The target is the phosphocarrier protein HPr from Halobacteroidaceae.

Target sequence: MVTKEVKIKNQTGLHARPAALLVDVANKFESELKIIHGNKEANVKSIISLISLAIGCDDAVIIQGDGVDEEEAVAEIATIIKGKFNE

Starting nanobody, numbered sequentially along the chain: DVQLVESGGGSVQAGGSLRLSCAASGRTSGIKNYAWFRQAPGKEREFVVAIDNSGIVLSYADSVKGRFTISVDNAKDTVYLQMNSLKPEDTAVYYCAAEVYLSRYGGYIGYWGLGTQVTVSS

Folding the sequences together gives this model.
């Protein structure tokens, strides 16, 4: 199991387009992937759960991966977030 | 497979109310989450509200908080959206969505209805 903390920097936060991009990326990996914000969490492969977190700009989140490809999965998700979802 | 059918759309004056229904059929026992989305003309589809299969509301979009209420009746596999204090900006096609969790794959499969039109006139 690996974790990485990242801050959301895109102005719209984790809404429709960024969430869809994360889901597409997460689905490439076998690991269980979670995004954690405070006491709430969502499976990164569920667009409904991701959007429901209502994560906004400047929110800090923890990306957690658990599985055979956990390090690559967490690194790639963190890279997409740091790149502001290619915005 | 899961099929979703929305109903209850129509035309109403601002300040009015409508109640949307979304009936799920097929292999519904695996549904974990339901949501409503909407799409106004010339705009992208936007999130409205989500609820899990236990009836716990996951989130409301800020634009509908206090006016819209989601609920689920698992005996009927039906999700409801009570829309009160409607505004012209609520005019859109409303889509029901459901997600099935597949533990074998660690992921979700999503299903969408065809939508129901809601029109709010001033």
């Amino acid at each position: 199991m690996v974790t990485k903390e990242v801050k959301i920097k895109n102005q719209t936060g984790l809404h429709a387009r960024p969430a869809a991009l994360l889901v597409d990326v997460a689905n490439k990996f076998e690991s269980e992937l979670k995004i954690i914000h405070g006491n709430k969490e969502a499976n990164v492969k569920s667009i409904i759960s991701l959007i429901s977190l209502a994560i906004g700009c400047d929110d800090a989140v923890i990306i957690q991966g658990d599985g055979v490809d956990e390090e690559e999965a967490v690194a790639e998700i963190a890279t997409i977030i740091k790149g502001k979802f290619n915005e | 497979d899961v099929q979703l059918v929305e109903s209850g759309g129509g035309s109403v004056q601002a300040g009015g109310s409508l109640r949307l229904s979304c009936a799920a059929s097929g292999r519904t026992s695996g549904i974990k989450n339901y949501a409503w989305f909407r799409q106004a003309p010339g705009k992208e589809r936007e999130f409205v509200v989500a609820i899990d299969n236990s009836g716990i509301v996951l989130s409301y979009a800020d634009s509908v908080k206090g006016r819209f209420t989601i609920s689920v009746d698992n005996a009927k596999d039906t999700v409801y959206l009570q829309m009160n204090s409607l505004k012209p900006e609520d005019t859109a096609v409303y889509y029901c969505a459901a997600e099935v969790y597949l533990s074998r794959y660690g992921g979700y499969i999503g299903y969408w209805g065809l939508g129901t039109q809601v029109t709010v006139s001033s």

Every structure and outcome here is a computer prediction, and none has been measured in an experiment.

## Trial 1: Y34F+E99Y

The binder's Y34, in CDR1, grazes target I48. Its E99, in CDR3, lies against target S46 and I48 and hydrogen-bonds to S46 and the backbone of I47 and I48. Does Y34F+E99Y send predicted binding up, down or nowhere?

Far down, and the variant cannot be placed reliably. Tyrosine probably cannot replace a carboxylate that gathers hydrogen bonds, though Y34F may contribute. The starting design remains the parent, the best so far, on which each trial builds.

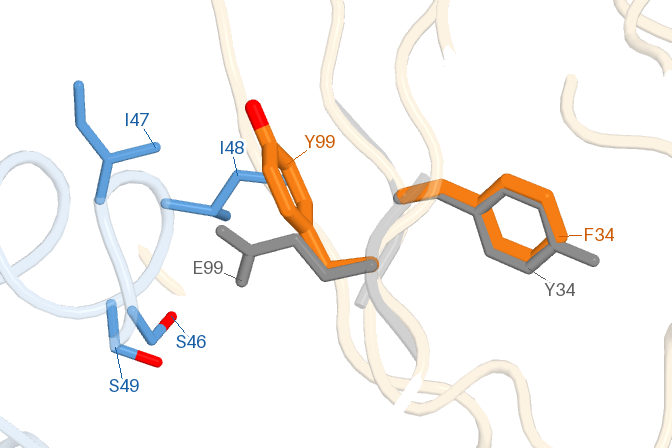
Y34F+E99Y laid onto the parent's pose near target S46, I47, I48 and S49, with old side chains gray, new ones orange and target residues blue. Each close-up shows one of several predicted models, with close polar atoms joined by dashes; a bond that most other predictions lack is treated as absent in the text.

## Trial 2: G30S+Y108F

Binder G30, in CDR1, has no stable contact, while Y108, in CDR3, rests against target N43 and S46. Should we expect G30S+Y108F to improve the binder?

No, expect no meaningful change. S30 stays free, F108 keeps both partners, and binder Y105 settles against target E30. The hydroxyl at 108 seems dispensable. Neither mutation is kept.

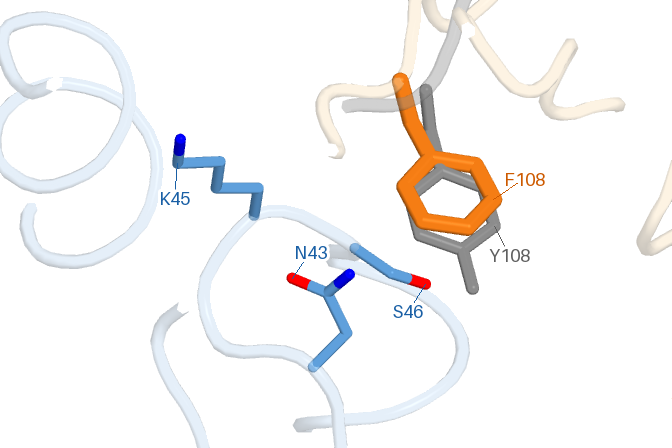
Y108F beside target N43, K45 and S46.

## Trial 3: Y105E

Binder Y105, in CDR3, only brushes target K45. True or false: Y105E weakens predicted binding?

False; it barely shifts. E105 forms no lasting contact, even with the oppositely charged lysine, suggesting a peripheral position. The parent stays.

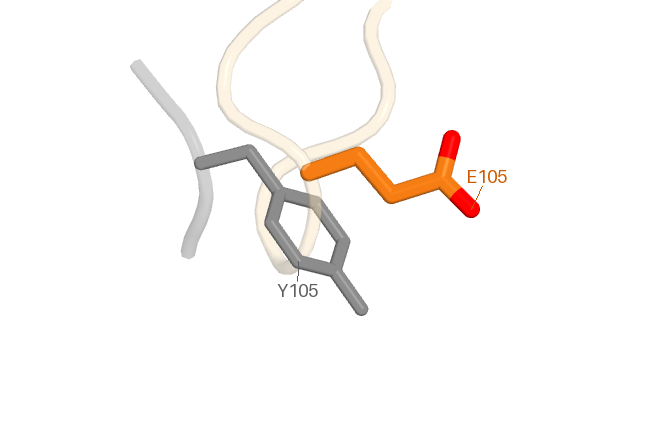
Y105E, with no target residue close enough to draw.

## Trial 4: G106L+Y108W

In the binder's CDR3, G106 skims target N43 and K45, and Y108 leans on N43 and S46. Is predicted binding up, down or flat with G106L+Y108W?

Down, with no dependable model of the complex. Added bulk may crowd this patch, but either mutation could be responsible. Both are dropped.

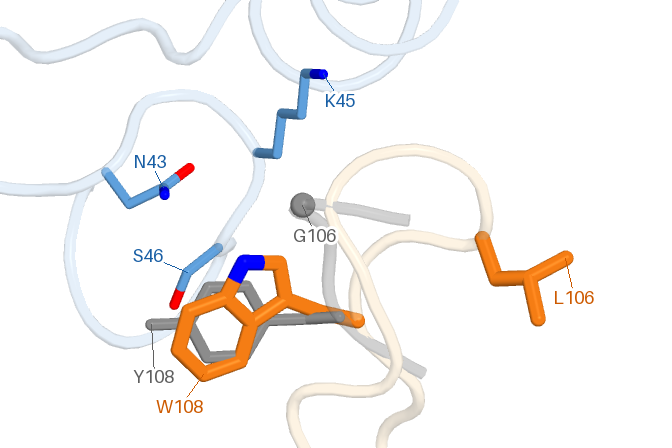
G106L+Y108W near target N43, K45 and S46.

## Trial 5: A50S+G107R

Binder A50, in CDR2, lightly touches target I48 and S52, and G107, in CDR3, grazes target K45. If we introduce A50S+G107R, should we expect improvement?

Yes, a large one is predicted. S50 hydrogen-bonds to S52, while R107 lies along target N27 and bonds to its backbone. Binder N33 also gains a hydrogen bond to target S46. A small hydroxyl and a long donor both appear to find unused polar partners, so the credit cannot be divided. This variant becomes the parent.

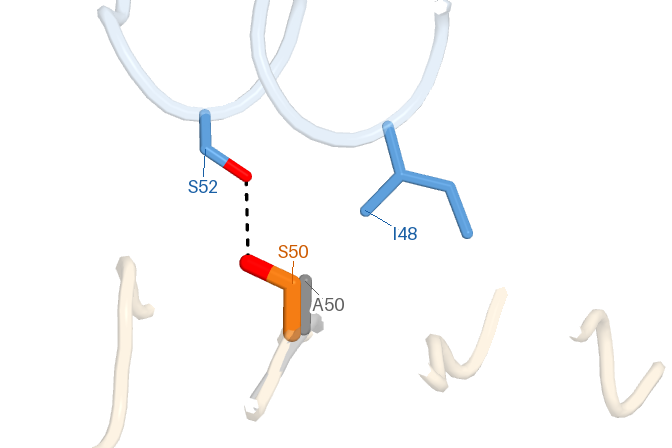
A50S beside target I48 and S52.

## Trial 6: Y34K+Y108N

Binder Y34 still grazes target I48, and Y108 now rests on target K45 and S46. True or false: Y34K+Y108N makes a weaker predicted binder?

True, much weaker. K34 still grazes I48, but N108 only skims N43, K45 and S46, and binder N33 loses its bond to S46. Losing the ring's broad surface is a plausible cause, although Y34K is not tested alone. Both are discarded.

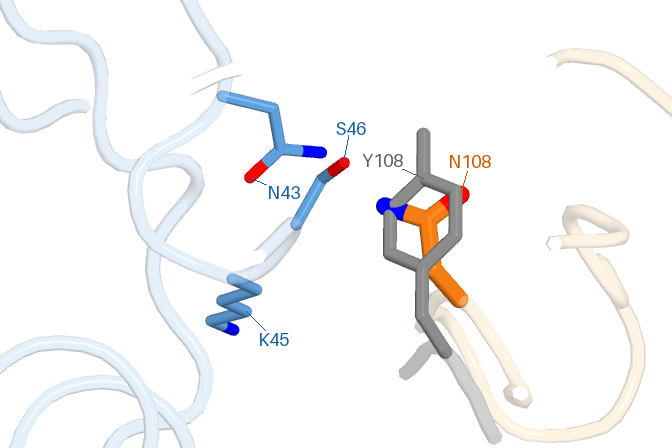
Y108N near target N43, K45 and S46.

## Trial 7: E99D

Binder E99 sits against target S46 and I48, hydrogen-bonding to S46 and the I47 backbone. Which way does E99D move predicted binding, if at all?

Down. D99 keeps the S46 bond and I48 contact, but fits less closely against S46 and loses the backbone bond. The charge is unchanged, so the shorter reach is the likely problem. E99 stays.

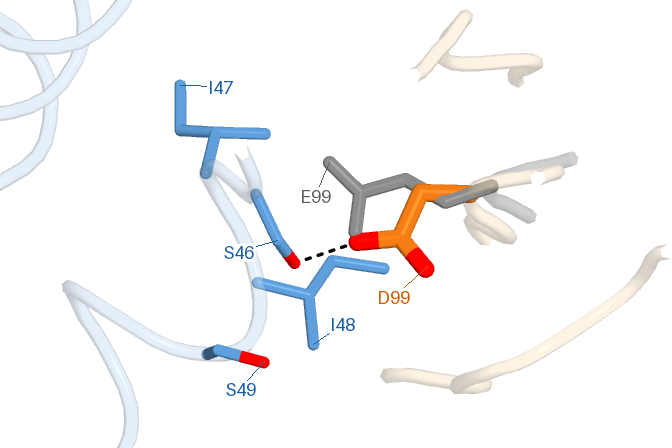
E99D beside target S46, I47, I48 and S49.

## Trial 8: L58P

Binder L58, in CDR2, makes glancing contact with target I48 and S52. Should we expect L58P to help?

No, expect a steep decline. P58 has no stable contact. Although binder F47 now meets target S52, binder S50 loses its bond to that residue and S59 loses its close fit against it. Proline probably distorts the backbone that positions these serines, and it is not kept.

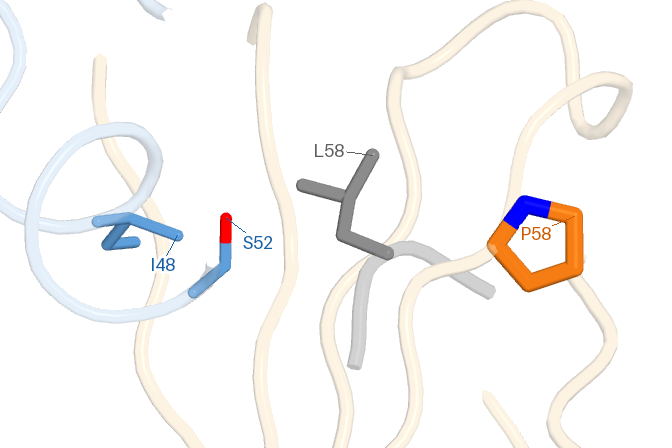
L58P near target I48 and S52.

## Trial 9: S50N

Binder S50 hydrogen-bonds to target S52. True or false: S50N lowers predicted affinity?

True, sharply, and no convincing bound arrangement emerges. Asparagine can also form hydrogen bonds, but may be too large for a space that accepts alanine and serine. S50 stays.

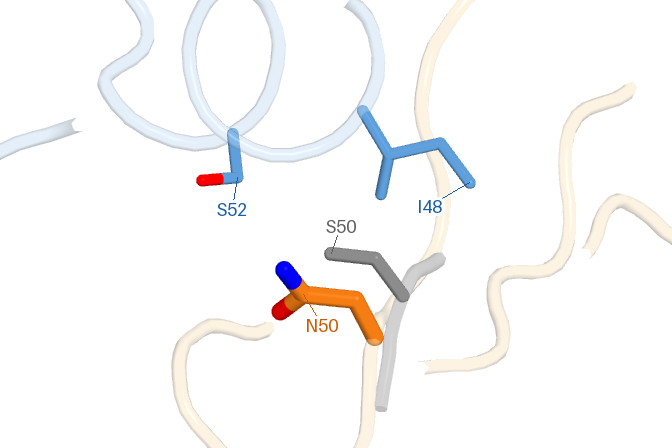
S50N near target I48 and S52.

## Trial 10: G106N

Binder G106 just brushes target K45. Is predicted binding up, down or flat with G106N?

Up. The N106 side chain hydrogen-bonds to the backbone of target E30, and its own backbone bonds to K45. These links probably fasten CDR3 to the target's loops. The mutation joins the parent.

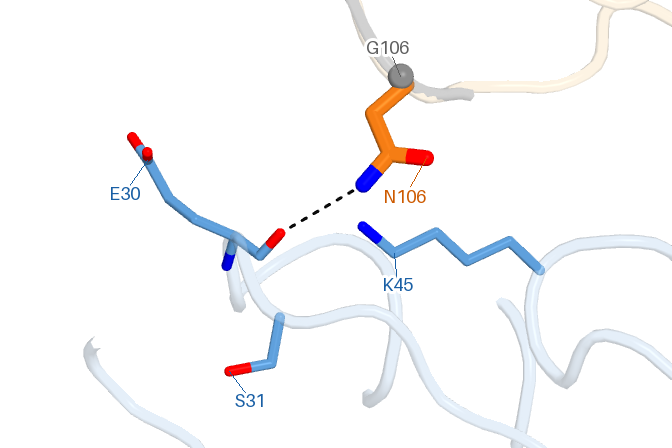
G106N beside target E30, S31 and K45.

## Trial 11: S59R+V100S

Binder S59, in CDR2, touches target S52 and hydrogen-bonds to its backbone, while V100, in CDR3, has no regular partner. Would we expect S59R+V100S to improve binding?

Yes, improvement is predicted. R59 bonds to the backbone of target I51 and stretches across S52 and A54, while S100 makes no lasting contact. Arginine's reach along the helix end is the likelier explanation, but an indirect effect of V100S remains possible. Both are carried forward.

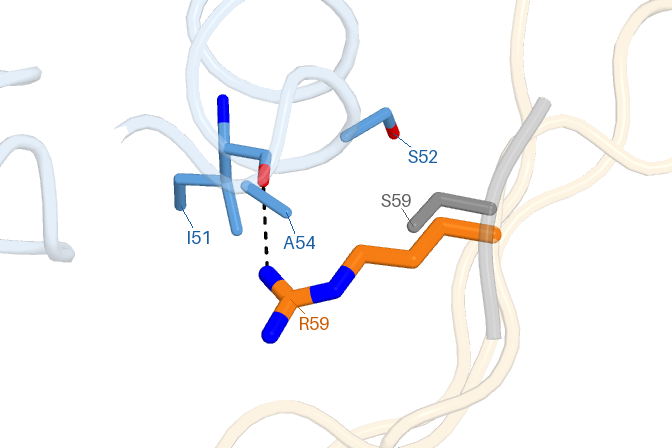
S59R beside target I51, S52 and A54.

## Trial 12: G30S

Binder G30 still has no steady hold on the target. True or false: G30S alone weakens predicted binding?

False; it hardly moves. Serine finds no partner either, presumably because this part of CDR1 lies outside the interface. The parent is unchanged.

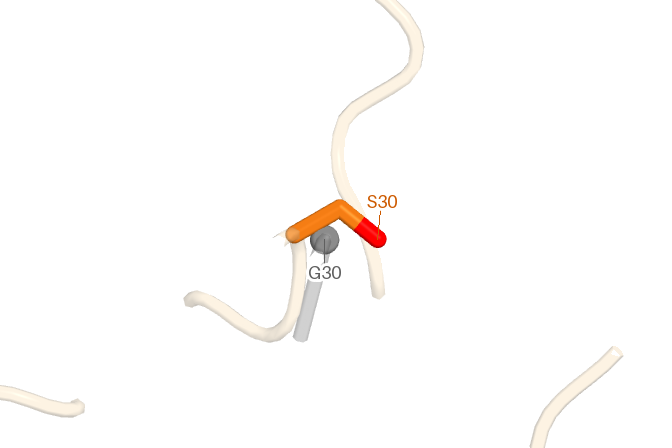
G30S, with no target residue near enough to show.

## Trial 13: S50T

Binder S50 supplies a hydrogen bond to target S52. Does predicted binding rise, fall or hold with S50T?

It falls a long way. T50 presses against target I48 instead of bonding to S52. Binder N33 loses its bonds to target S46 and S49, and R59 its bond to the I51 backbone. The extra methyl seems to push a tight interface out of alignment, so serine remains.

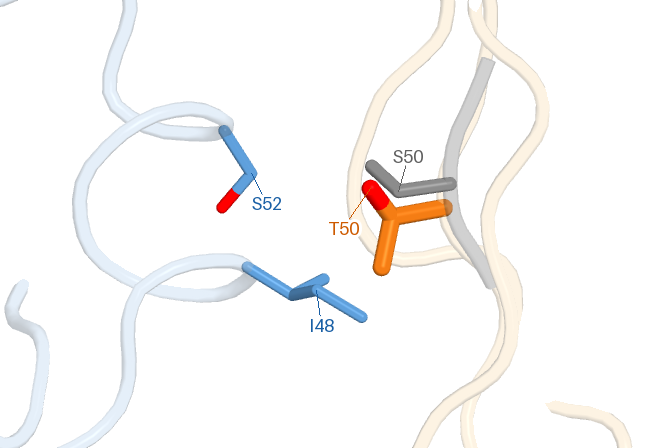
S50T beside target I48 and S52.

## Trial 14: A35M+R59M

Binder A35, in CDR1, nestles against target I48, while R59 covers target S52 and A54 and bonds to the I51 backbone. If we introduce A35M+R59M, should the prediction improve?

No, expect a large decline, with the binding mode left uncertain. M35 may crowd I48, and M59 cannot donate arginine's hydrogen bond, but their effects are not separated. Neither is kept.

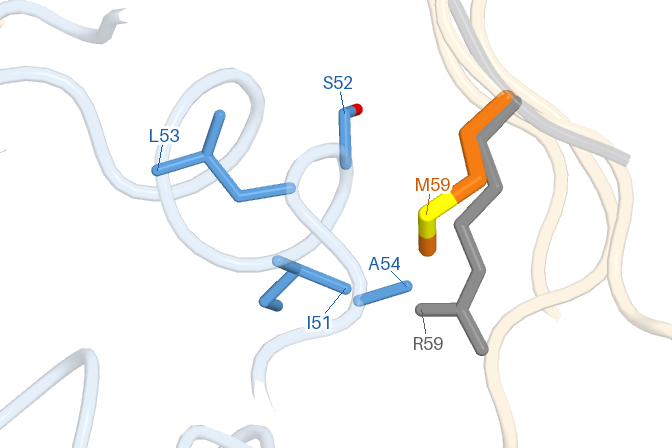
R59M laid onto the parent's pose near target I51, S52, L53 and A54.

## Trial 15: I56V

Binder I56, in CDR2, makes no consistent target contact. True or false: I56V yields a weaker predicted binder?

False; the prediction is about the same. V56 is equally uninvolved, so the missing carbon probably costs nothing. The parent stands.

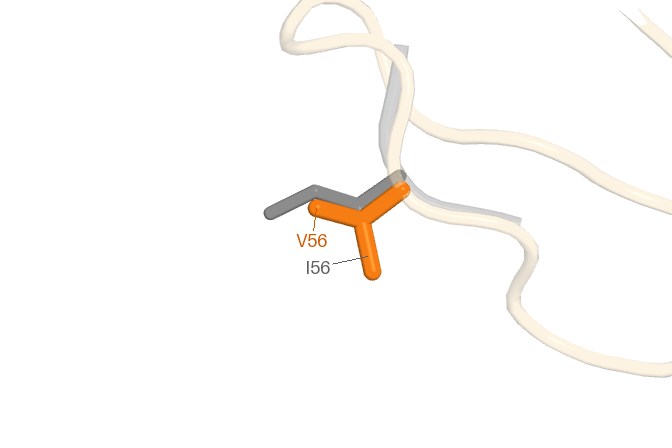
I56V, with no target residue within drawing range.

## Trial 16: N33T+Y108F

Binder N33, in CDR1, touches target I48 and hydrogen-bonds to S46 and S49. Binder Y108 lies across target N43, K45 and S46. Is predicted binding up, down or flat with N33T+Y108F?

Flat. T33 merely grazes I48 and S49, while F108 preserves the ring's contacts. The N33 bonds appear less important than they look, unless the mutations offset each other. Neither is adopted.

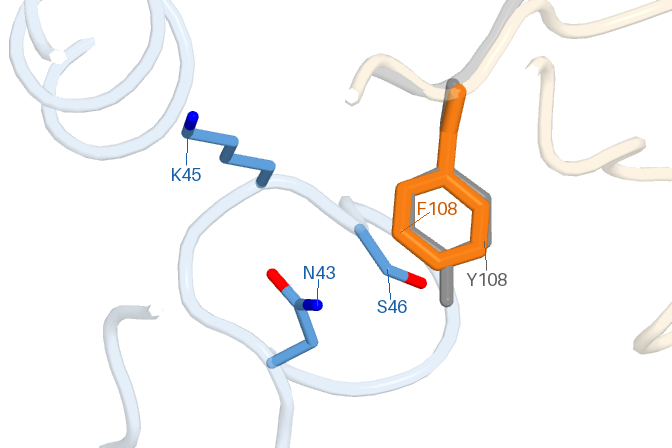
Y108F against target N43, K45 and S46.

## Trial 17: Y108S

The ring of binder Y108 spans target N43, K45 and S46. Should we expect a gain from Y108S?

No, expect a large loss. S108 reaches only S46, and binder N33 loses its bond to that residue. A hydroxyl apparently cannot stand in for the ring's surface. Tyrosine stays.

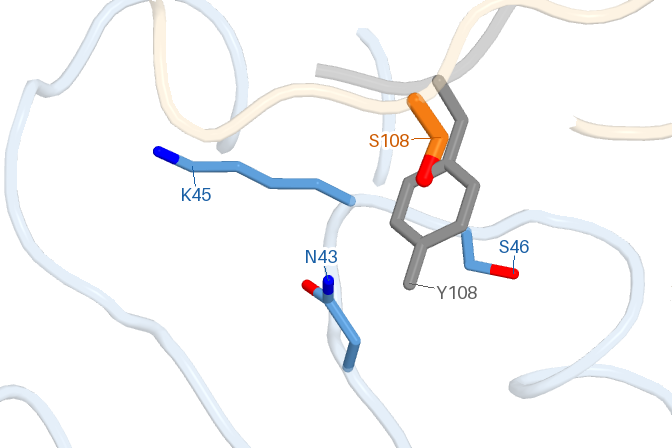
Y108S near target N43, K45 and S46.

## Trial 18: Y108D

Binder Y108 again starts against target N43, K45 and S46. True or false: Y108D weakens predicted binding?

True, greatly. D108 hydrogen-bonds to N43 and touches S46, but leaves K45 despite their opposite charges. Binder N33 loses its bonds to target S46 and S49, and N106 its bond to the target's E30 backbone. The ring probably helps seat its neighbours as well as covering the target. The mutation is dropped.

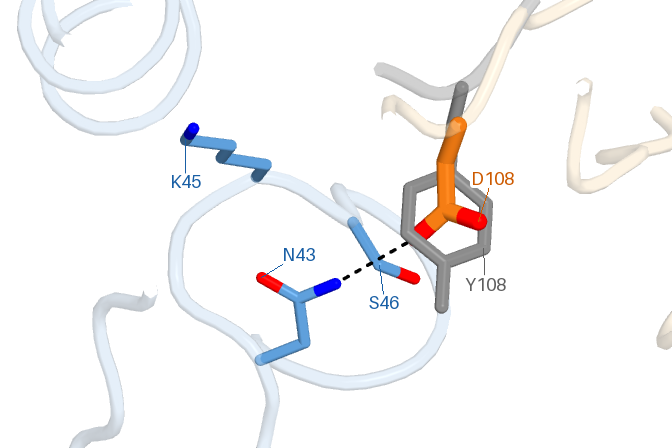
Y108D near target N43, K45 and S46.

## The resulting design

The best design comes from trial 11 and carries A50S+S59R+V100S+G106N+G107R. It is predicted to bind far better than the start, with a confidently modelled interface.

Final sequence: DVQLVESGGGSVQAGGSLRLSCAASGRTSGIKNYAWFRQAPGKEREFVVSIDNSGIVLRYADSVKGRFTISVDNAKDTVYLQMNSLKPEDTAVYYCAAESYLSRYNRYIGYWGLGTQVTVSS

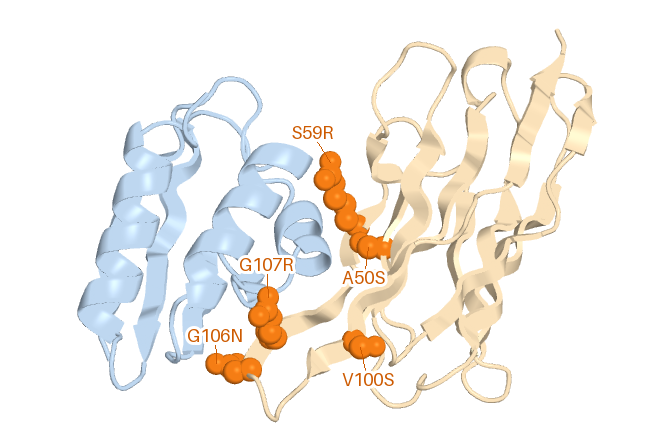
The whole final complex, with the target pale blue, the binder pale orange and side chains that differ from the start as orange spheres.

## What does this target want from a binder?

The predictions favor a close fit along the target's S46 to A54 stretch. Binder A35 meets target I48, framework F37 and F47 cover I51, and L58 rests on S52, a nonpolar base surrounded by hydrogen bonds. At binder position 99, they favor glutamate, long enough to reach the backbone of target I47 and I48. At 50, they favor a small serine facing target S52, and at 108, tyrosine or phenylalanine across target N43, K45 and S46.

Around the edge, the models favor asparagine at binder 106, bonding to the target's E30 backbone. Binder R59 near target I51 and R107 near target N27 also look useful, though each arrives with another mutation. Framework E44 forms a salt bridge with target R17, but its value is untested.

Binder positions 30, 56 and 105 appear indifferent to the changes tried. The predictions argue against shortening E99, enlarging S50, putting proline at 58, or exchanging the ring at 108 for a small polar side chain.